The target is a bacterial glutaredoxin.

Target sequence: MSAITVYTKPTCPYCLAAKALLRSKGVAFNEISIEGDAAKTREMIERSGRRTVPQIYIGDTHVGGFDDLHALDAQGGLDTLLAATV

Starting nanobody, numbered sequentially rather than by an antibody scheme: QVQLQESGGGLVQPGGSLRLSCAASGFTYDDDVSSWVRQAPGEGREWVSDILEIGNLIYYADSVKGRFTIARDNVKNTLYLLMDSLKSDDTAVYYCAREQIIEELGTTETYWGQGTQVTVSS

The predicted pose of the binder on its target:
């Protein structure tokens, strides 16, 4: 089971970007589509406090959406967080 | 109908260079991901590089950083992979792929080319 979770929708450009960034780090992740799935939508909202996709979790850390993931990577924090969670 | 066709593969010596091209035909949506993926004999597919329209984002696998350059010509609808400082473990079939959002259908579709062989041998 991957320690990384990405909540997504099928027609979501920033979801594609988040997955591409994670792929560039060589890490596996679990993709959870909320499209047509009320239980997963509720799970995402209750867990994250957000109604939008993507929502990225690395372990128990809520990174946020793509902009948050990208900013974390630009500061060098994504590599650090990934190393601590693997 | 989207079709992808790779070209530019061949036999090169270690330290050599090649430029791969991937011509696309059909409609292109703005929010796509274009990729190079390779498969060495007897191995699974290995992701090489992505170029995304959104944010002009480019990513490389660690194994090729500093040696390979991905580029896209939106006028010619052609994806390139410029490969320098080639090594024997770069030997593989190289595929281009395009992951494209189809808003009318509410889906994302992935299209693959047929592959082009790159062989690095002395």
């Amino acid at each position: 089971m991957s320690a990384i979770t990405v909540y997504t929708k099928p027609t979501c450009p920033y979801c594609l970007a988040a997955k591409a960034l994670l792929r560039s780090k060589g890490v596996a992740f679990n993709e959870i589509s909320i499209e047509g799935d009320a239980a997963k939508t509720r799970e995402m909202i209750e867990r994250s406090g957000r109604r939008t996709v993507p929502q990225i979790y690395i372990g128990d850390t809520h990174v946020g959406g793509f902009d948050d993931l990208h900013a974390l990577d630009a500061q060098g924090g994504l590599d650090t967080l990934l190393a601590a969670t693997v | 109908q989207v079709q992808l066709q790779e070209s530019g593969g061949g036999l090169v010596q270690p330290g050599g260079s090649l430029r791969l091209s991937c011509a696309a035909s059909g409609f292109t949506y703005d929010d796509d991901v274009s990729s190079w993926v390779r498969q060495a004999p007897g191995e699974g597919r290995e992701w090489v590089s992505d170029i995304l329209e959104i944010g002009n984002l480019i990513y490389y696998a660690d194994s090729v950083k500093g040696r390979f350059t991905i580029a896209r010509d939106n006028v010619k609808n052609t994806l390139y992979l410029l490969m320098d400082s080639l090594k024997s473990d770069d030997t593989a079939v190289y595929y281009c792929a395009r992951e494209q959002i189809i808003e009318e259908l509410g889906t994302t579709e992935t299209y693959w080319g047929q592959g082009t062989q790159v062989t690095v041998s002395s």

Nothing here was measured; all structures and outcomes are computed predictions.

## Variant 1: G106->N

G106, in the binder's CDR3 loop, only grazed target P10 and T11. With asparagine there, predicted affinity increased, and this became the working design. N106 formed a hydrogen bond to target E35, a likely source of the gain, since glycine had no side chain to offer.

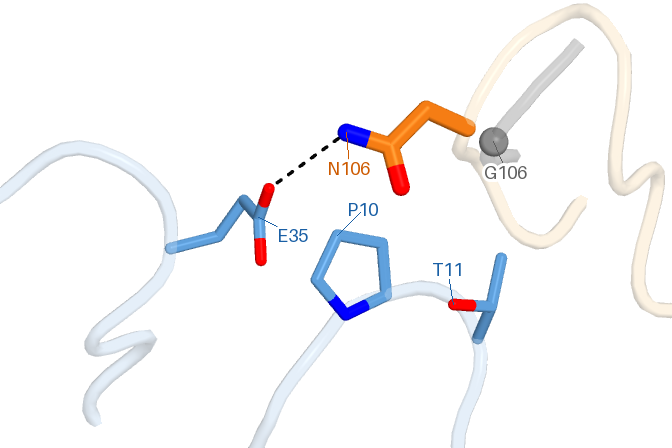
G106->N near target P10, T11 and E35, with the old residue gray, the new one orange and the target's residues blue. Each close-up shows one of several predicted models, with close polar atoms joined by dashes; the text counts only contacts that most of the models share.

## Variant 2: T108->F

Phenylalanine replaced CDR3's T108, which hydrogen-bonded to the backbone of target P10. The calculation strongly disfavored this variant. The binder could not be placed reliably, perhaps because a bulky ring with no hydroxyl suited this polar contact poorly.

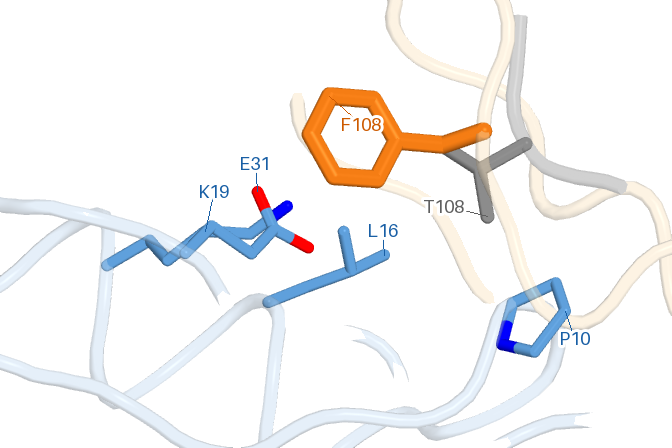
T108->F laid onto the earlier design's pose, with target P10, L16, K19 and E31.

## Variant 3: D32->L and S35->G

In CDR1, D32 brushed target L16 and S35 brushed target R23. The double replacement was predicted to bind more weakly. L32 packed against target P13 and L16, while G35 made no lasting contact. Glycine's flexibility may have offset the new packing, but the two effects were not separated.

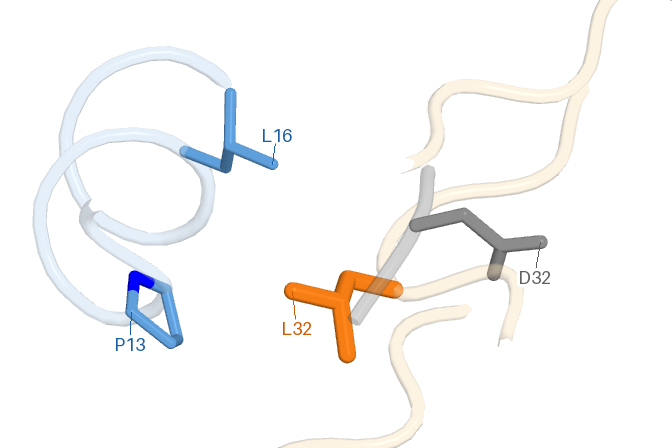
D32->L beside target P13 and L16.

## Variant 4: L57->T and T108->P

CDR2's L57 rested on target F66, and binder T108 bonded to the backbone of target P10. Predicted affinity fell sharply, and no dependable complex emerged. Threonine offers an aromatic ring less nonpolar surface, and proline cannot donate a hydrogen bond, so either could have been responsible.

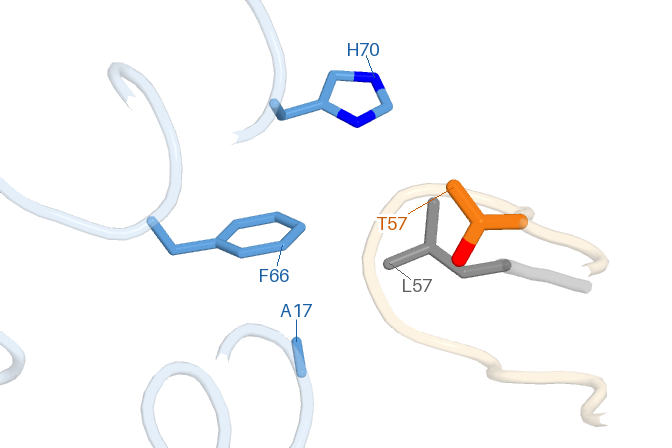
L57->T with target A17, F66 and H70.

## Variant 5: S35->Q, D50->N and I101->L

Binder S35 skimmed target R23, and CDR2's D50 formed a salt bridge with that arginine. CDR3's I101 lay against target T11, P13 and L16. By the model, the variant was less likely to bind.

L101 kept those neighbors, but Q35 found no steady partner and N50 only grazed target A20. The lost salt bridge was one plausible cost, and the altered shape at position 101 another.

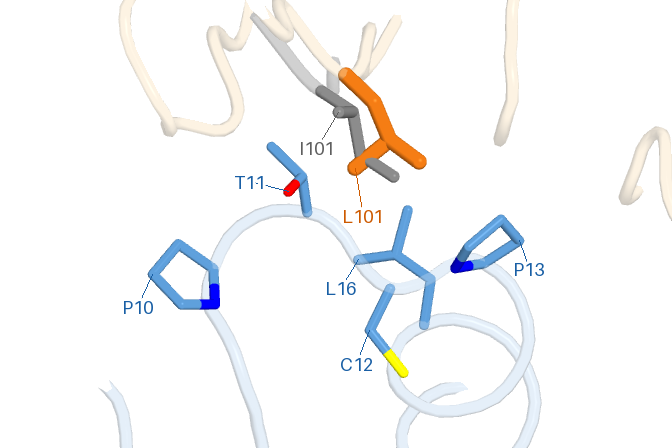
I101->L among target P10, T11, C12, P13 and L16.

## Variant 6: L52->V and Q100->V

CDR2's L52 covered target A17 and A20, while CDR3's Q100 had no consistent target contact. The calculation favored the pair, and both joined the working design.

V52 packed against target A17 alone, and V100 still had no regular partner, so the contacts did not explain the gain. A shorter side chain at 52 may have fitted the target helix better, or V100 may have steadied its own loop.

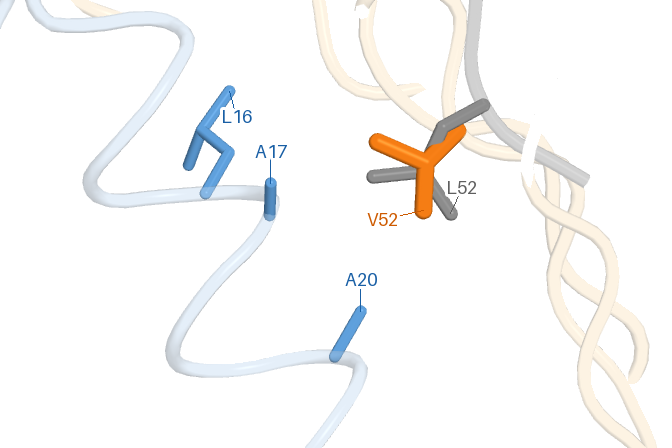
L52->V facing target L16, A17 and A20.

## Variant 7: I54->L and E103->D

CDR2's I54 sat against target P13 and Y14, and CDR3's E103 lightly touched target T11. This variant was predicted to bind far more weakly, and its placement was uncertain. Both replacements preserved chemical character, suggesting that branching or reach mattered at one or both sites.

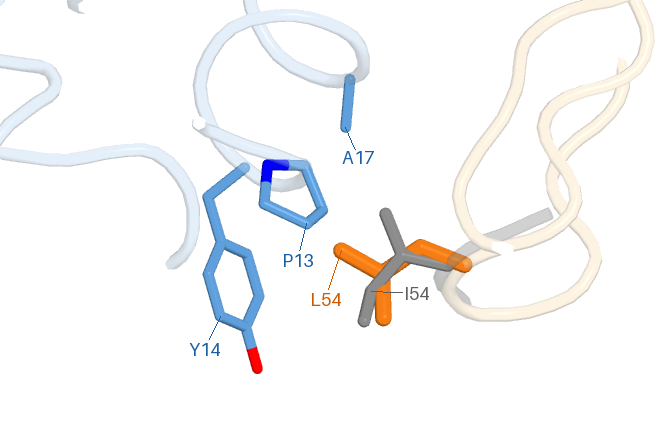
I54->L next to target P13, Y14 and A17.

## Variant 8: D31->H

In the working design, CDR1's D31 made no persistent target contact. Histidine left predicted affinity about the same and was not kept. H31 packed against target P13, while binder E99 gained packing with target L16 and a salt bridge to K19. The contacts did not reveal why these additions brought no clear benefit.

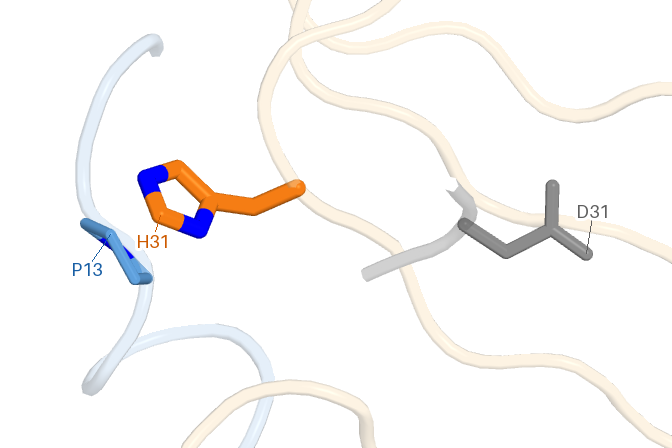
D31->H near target P13, with the old binder laid onto the new pose.

## Variant 9: D50->V

Valine replaced binder D50, the salt-bridge partner of target R23. Predicted affinity decreased steeply, and the model settled on no reliable arrangement. A branched, nonpolar side chain was probably a poor neighbor for the charged arginine.

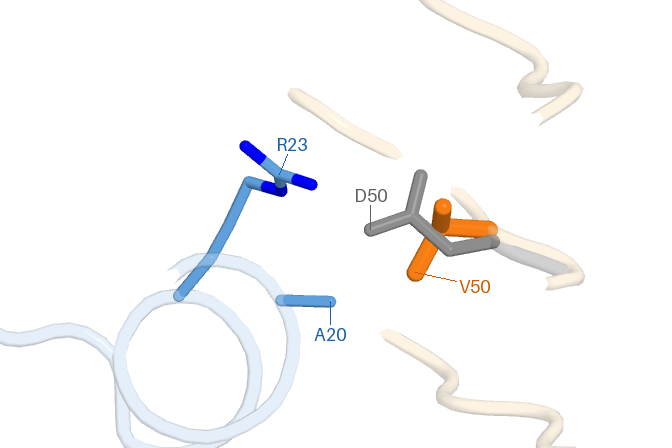
D50->V laid onto the earlier design's pose, with target A20 and R23.

## Variant 10: I101->N, N106->F and T107->K

Within CDR3, I101 contacted target T11, C12, P13 and L16, N106 bonded to target E35, and T107 brushed target P10 and T11. The calculation disfavored the combination.

N101 hydrogen-bonded to the target backbone at P10 and C12 and packed against P10, T11 and L16. F106 lay against target E35 without a hydrogen bond, and K107 grazed target P10. Binder E99 picked up target L16 and K19, but binder T108 lost its backbone bond. The new interactions apparently did not repay those given up.

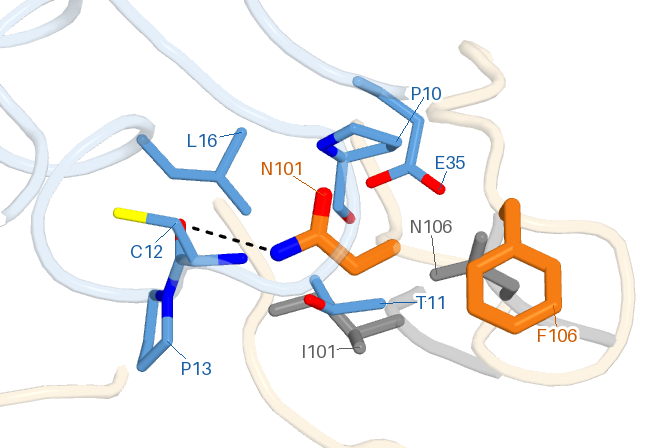
I101->N and N106->F with target P10, T11, C12, P13, L16 and E35.

## Variant 11: V33->T, L57->I and Y59->W

Binder V33 touched target L16, binder L57 met target F66, and CDR2's Y59 lay across target A20, L21 and S24. The model made this variant much less likely to bind and gave no trustworthy complex. Added polarity at 33 or altered branching at 57 might have disturbed nonpolar packing, though no single replacement could be blamed.

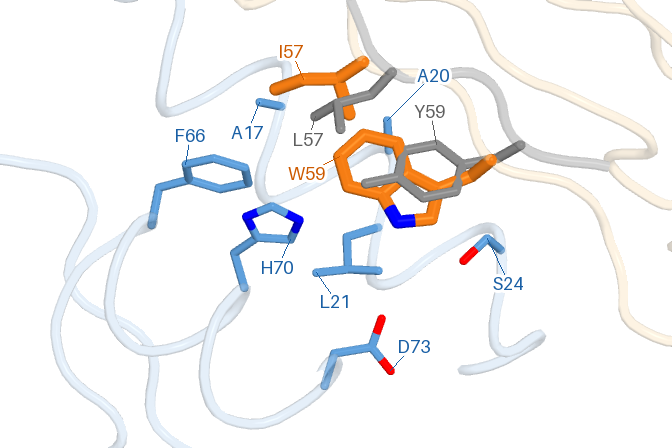
Y59->W and L57->I with target A17, A20, L21, S24, F66, H70 and D73.

## Variant 12: D31->H, Y59->W and T107->I

Binder D31 lacked a steady partner, Y59 covered target A20, L21 and S24, and T107 skimmed target P10 and T11. The variant was predicted to bind more tightly, and all three replacements entered the working design.

W59 packed against target A20, L21 and F66, H31 met target P13, and I107 grazed target P10. Binder E99 gained packing with target L16 and a salt bridge to K19. Meanwhile, binder D50 traded its bridge to target R23 for contact with A20, and framework W47 lost target S24.

The larger ring's reach to F66 was a plausible benefit, since D31->H alone had changed little, but I107 or the combination could also have mattered. Tryptophan was evidently tolerated here, shifting suspicion in variant 11 toward its companions.

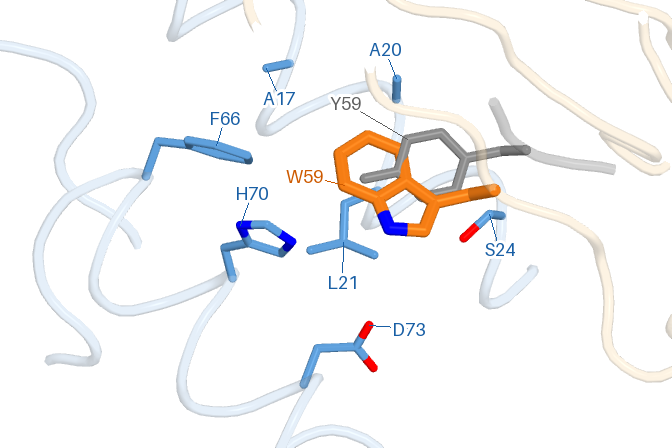
Y59->W with target A17, A20, L21, S24, F66, H70 and D73.

## Variant 13: W59->S and E103->H

Binder W59 spanned target A20, L21 and F66, and binder E103 now packed against target T11. Replacing both caused a large decrease in predicted affinity.

S59 only brushed target S24, and H103 scarcely reached target T11. Binder H31 lost target P13, and binder E99 lost target L16 and K19. Binder D50 regained its bridge to target R23, and binder D32 and T108 met target L16. Removing the broad aromatic surface probably hurt, although H103 may have contributed.

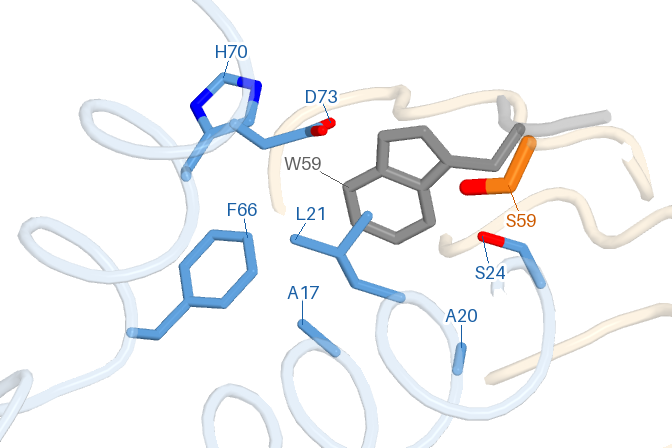
W59->S with target A17, A20, L21, S24, F66, H70 and D73.

## Variant 14: I101->L

Binder I101 nestled against target T11, C12, P13 and L16. With leucine as the only replacement, the design was predicted to bind more weakly. L101 touched the same residues, while target T11 lost its packing with binder E103 and gained packing and a hydrogen bond with binder N106. Isoleucine, which branches closer to the backbone, may have fitted the surface or supported the loop better.

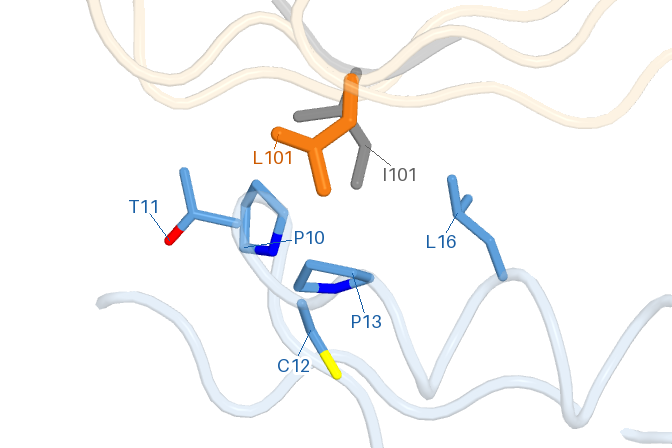
I101->L against target P10, T11, C12, P13 and L16.

## Variant 15: D32->F, V52->L and E103->N

On the binder, D32 grazed target L16, V52 rested on target A17, and E103 leaned on target T11. The calculation heavily disfavored this set and could not position the binder with confidence. The larger side chains may have crowded the target helix, though leucine had been accommodated at 52 earlier and N103 could also have played a part.

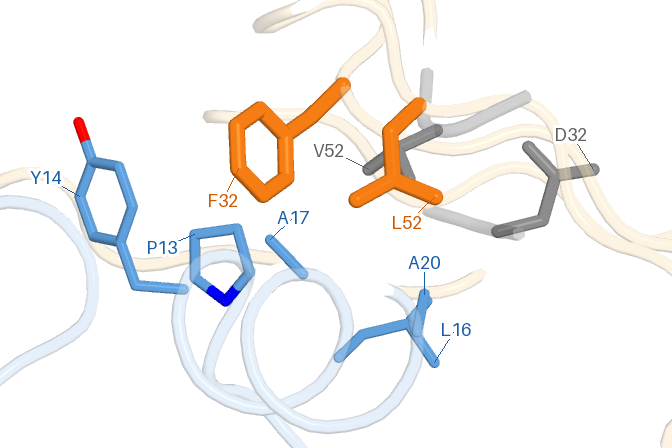
V52->L and D32->F with target P13, Y14, L16, A17 and A20.

## Variant 16: N106->E

Glutamate replaced binder N106, which packed against target P10 and hydrogen-bonded to E35. Predicted affinity decreased. E106 put a negative charge near target E35, probably turning attraction into repulsion. Contacts shifted elsewhere too: among other changes, binder D50 regained its salt bridge to target R23, while binder E99 lost its bridge to target K19.

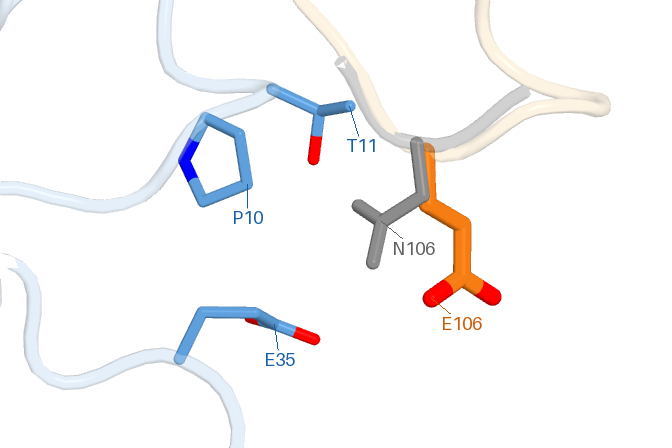
N106->E near target P10, T11 and E35.

## The final design

The best design overall was variant 12, predicted to bind far more tightly than the start and modelled with a confident interface. It carried D31->H, L52->V, Y59->W, Q100->V, G106->N and T107->I.

Final sequence: QVQLQESGGGLVQPGGSLRLSCAASGFTYDHDVSSWVRQAPGEGREWVSDIVEIGNLIWYADSVKGRFTIARDNVKNTLYLLMDSLKSDDTAVYYCAREVIIEELNITETYWGQGTQVTVSS

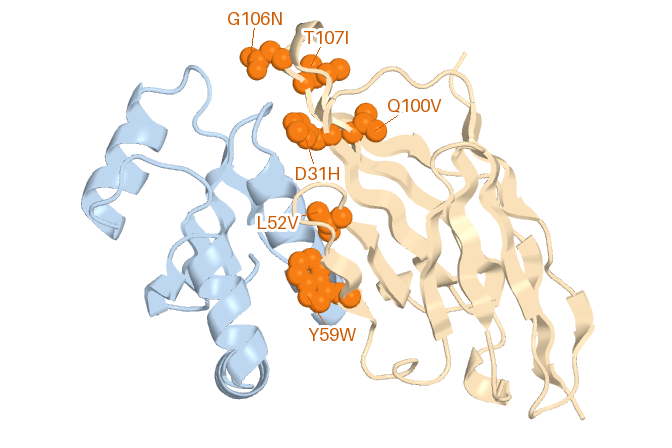
The whole final complex, with the target pale blue, the binder pale orange and side chains that differ from the start as orange spheres.

## What this target wants from a binder

The predictions favored closely fitted nonpolar side chains over the target's helices. Binder V33 covered target L16 and A20, V52 met target A17, I54 met target P13 and Y14, and L57 met target F66. A large aromatic at binder position 59 spanned target A20, L21 and F66. At binder position 101, isoleucine was preferred to leucine against target T11, C12, P13 and L16.

Around that patch, the model favored complementary polar groups: binder N106 for target E35, and binder T108 for the backbone of target P10. Binder E99 paired with target K19 and R23 in the final complex. Aspartate was strongly preferred to valine at binder position 50, although its own salt bridge was absent from the final design.

The clearest things to avoid, by these predictions, were valine at binder position 50, leucine at 101, a negative charge at 106 and a bulky ring at 108. Changes at 33, 54, 57 and 103, and a small residue at 59, were also disfavored, but were tried only alongside other replacements.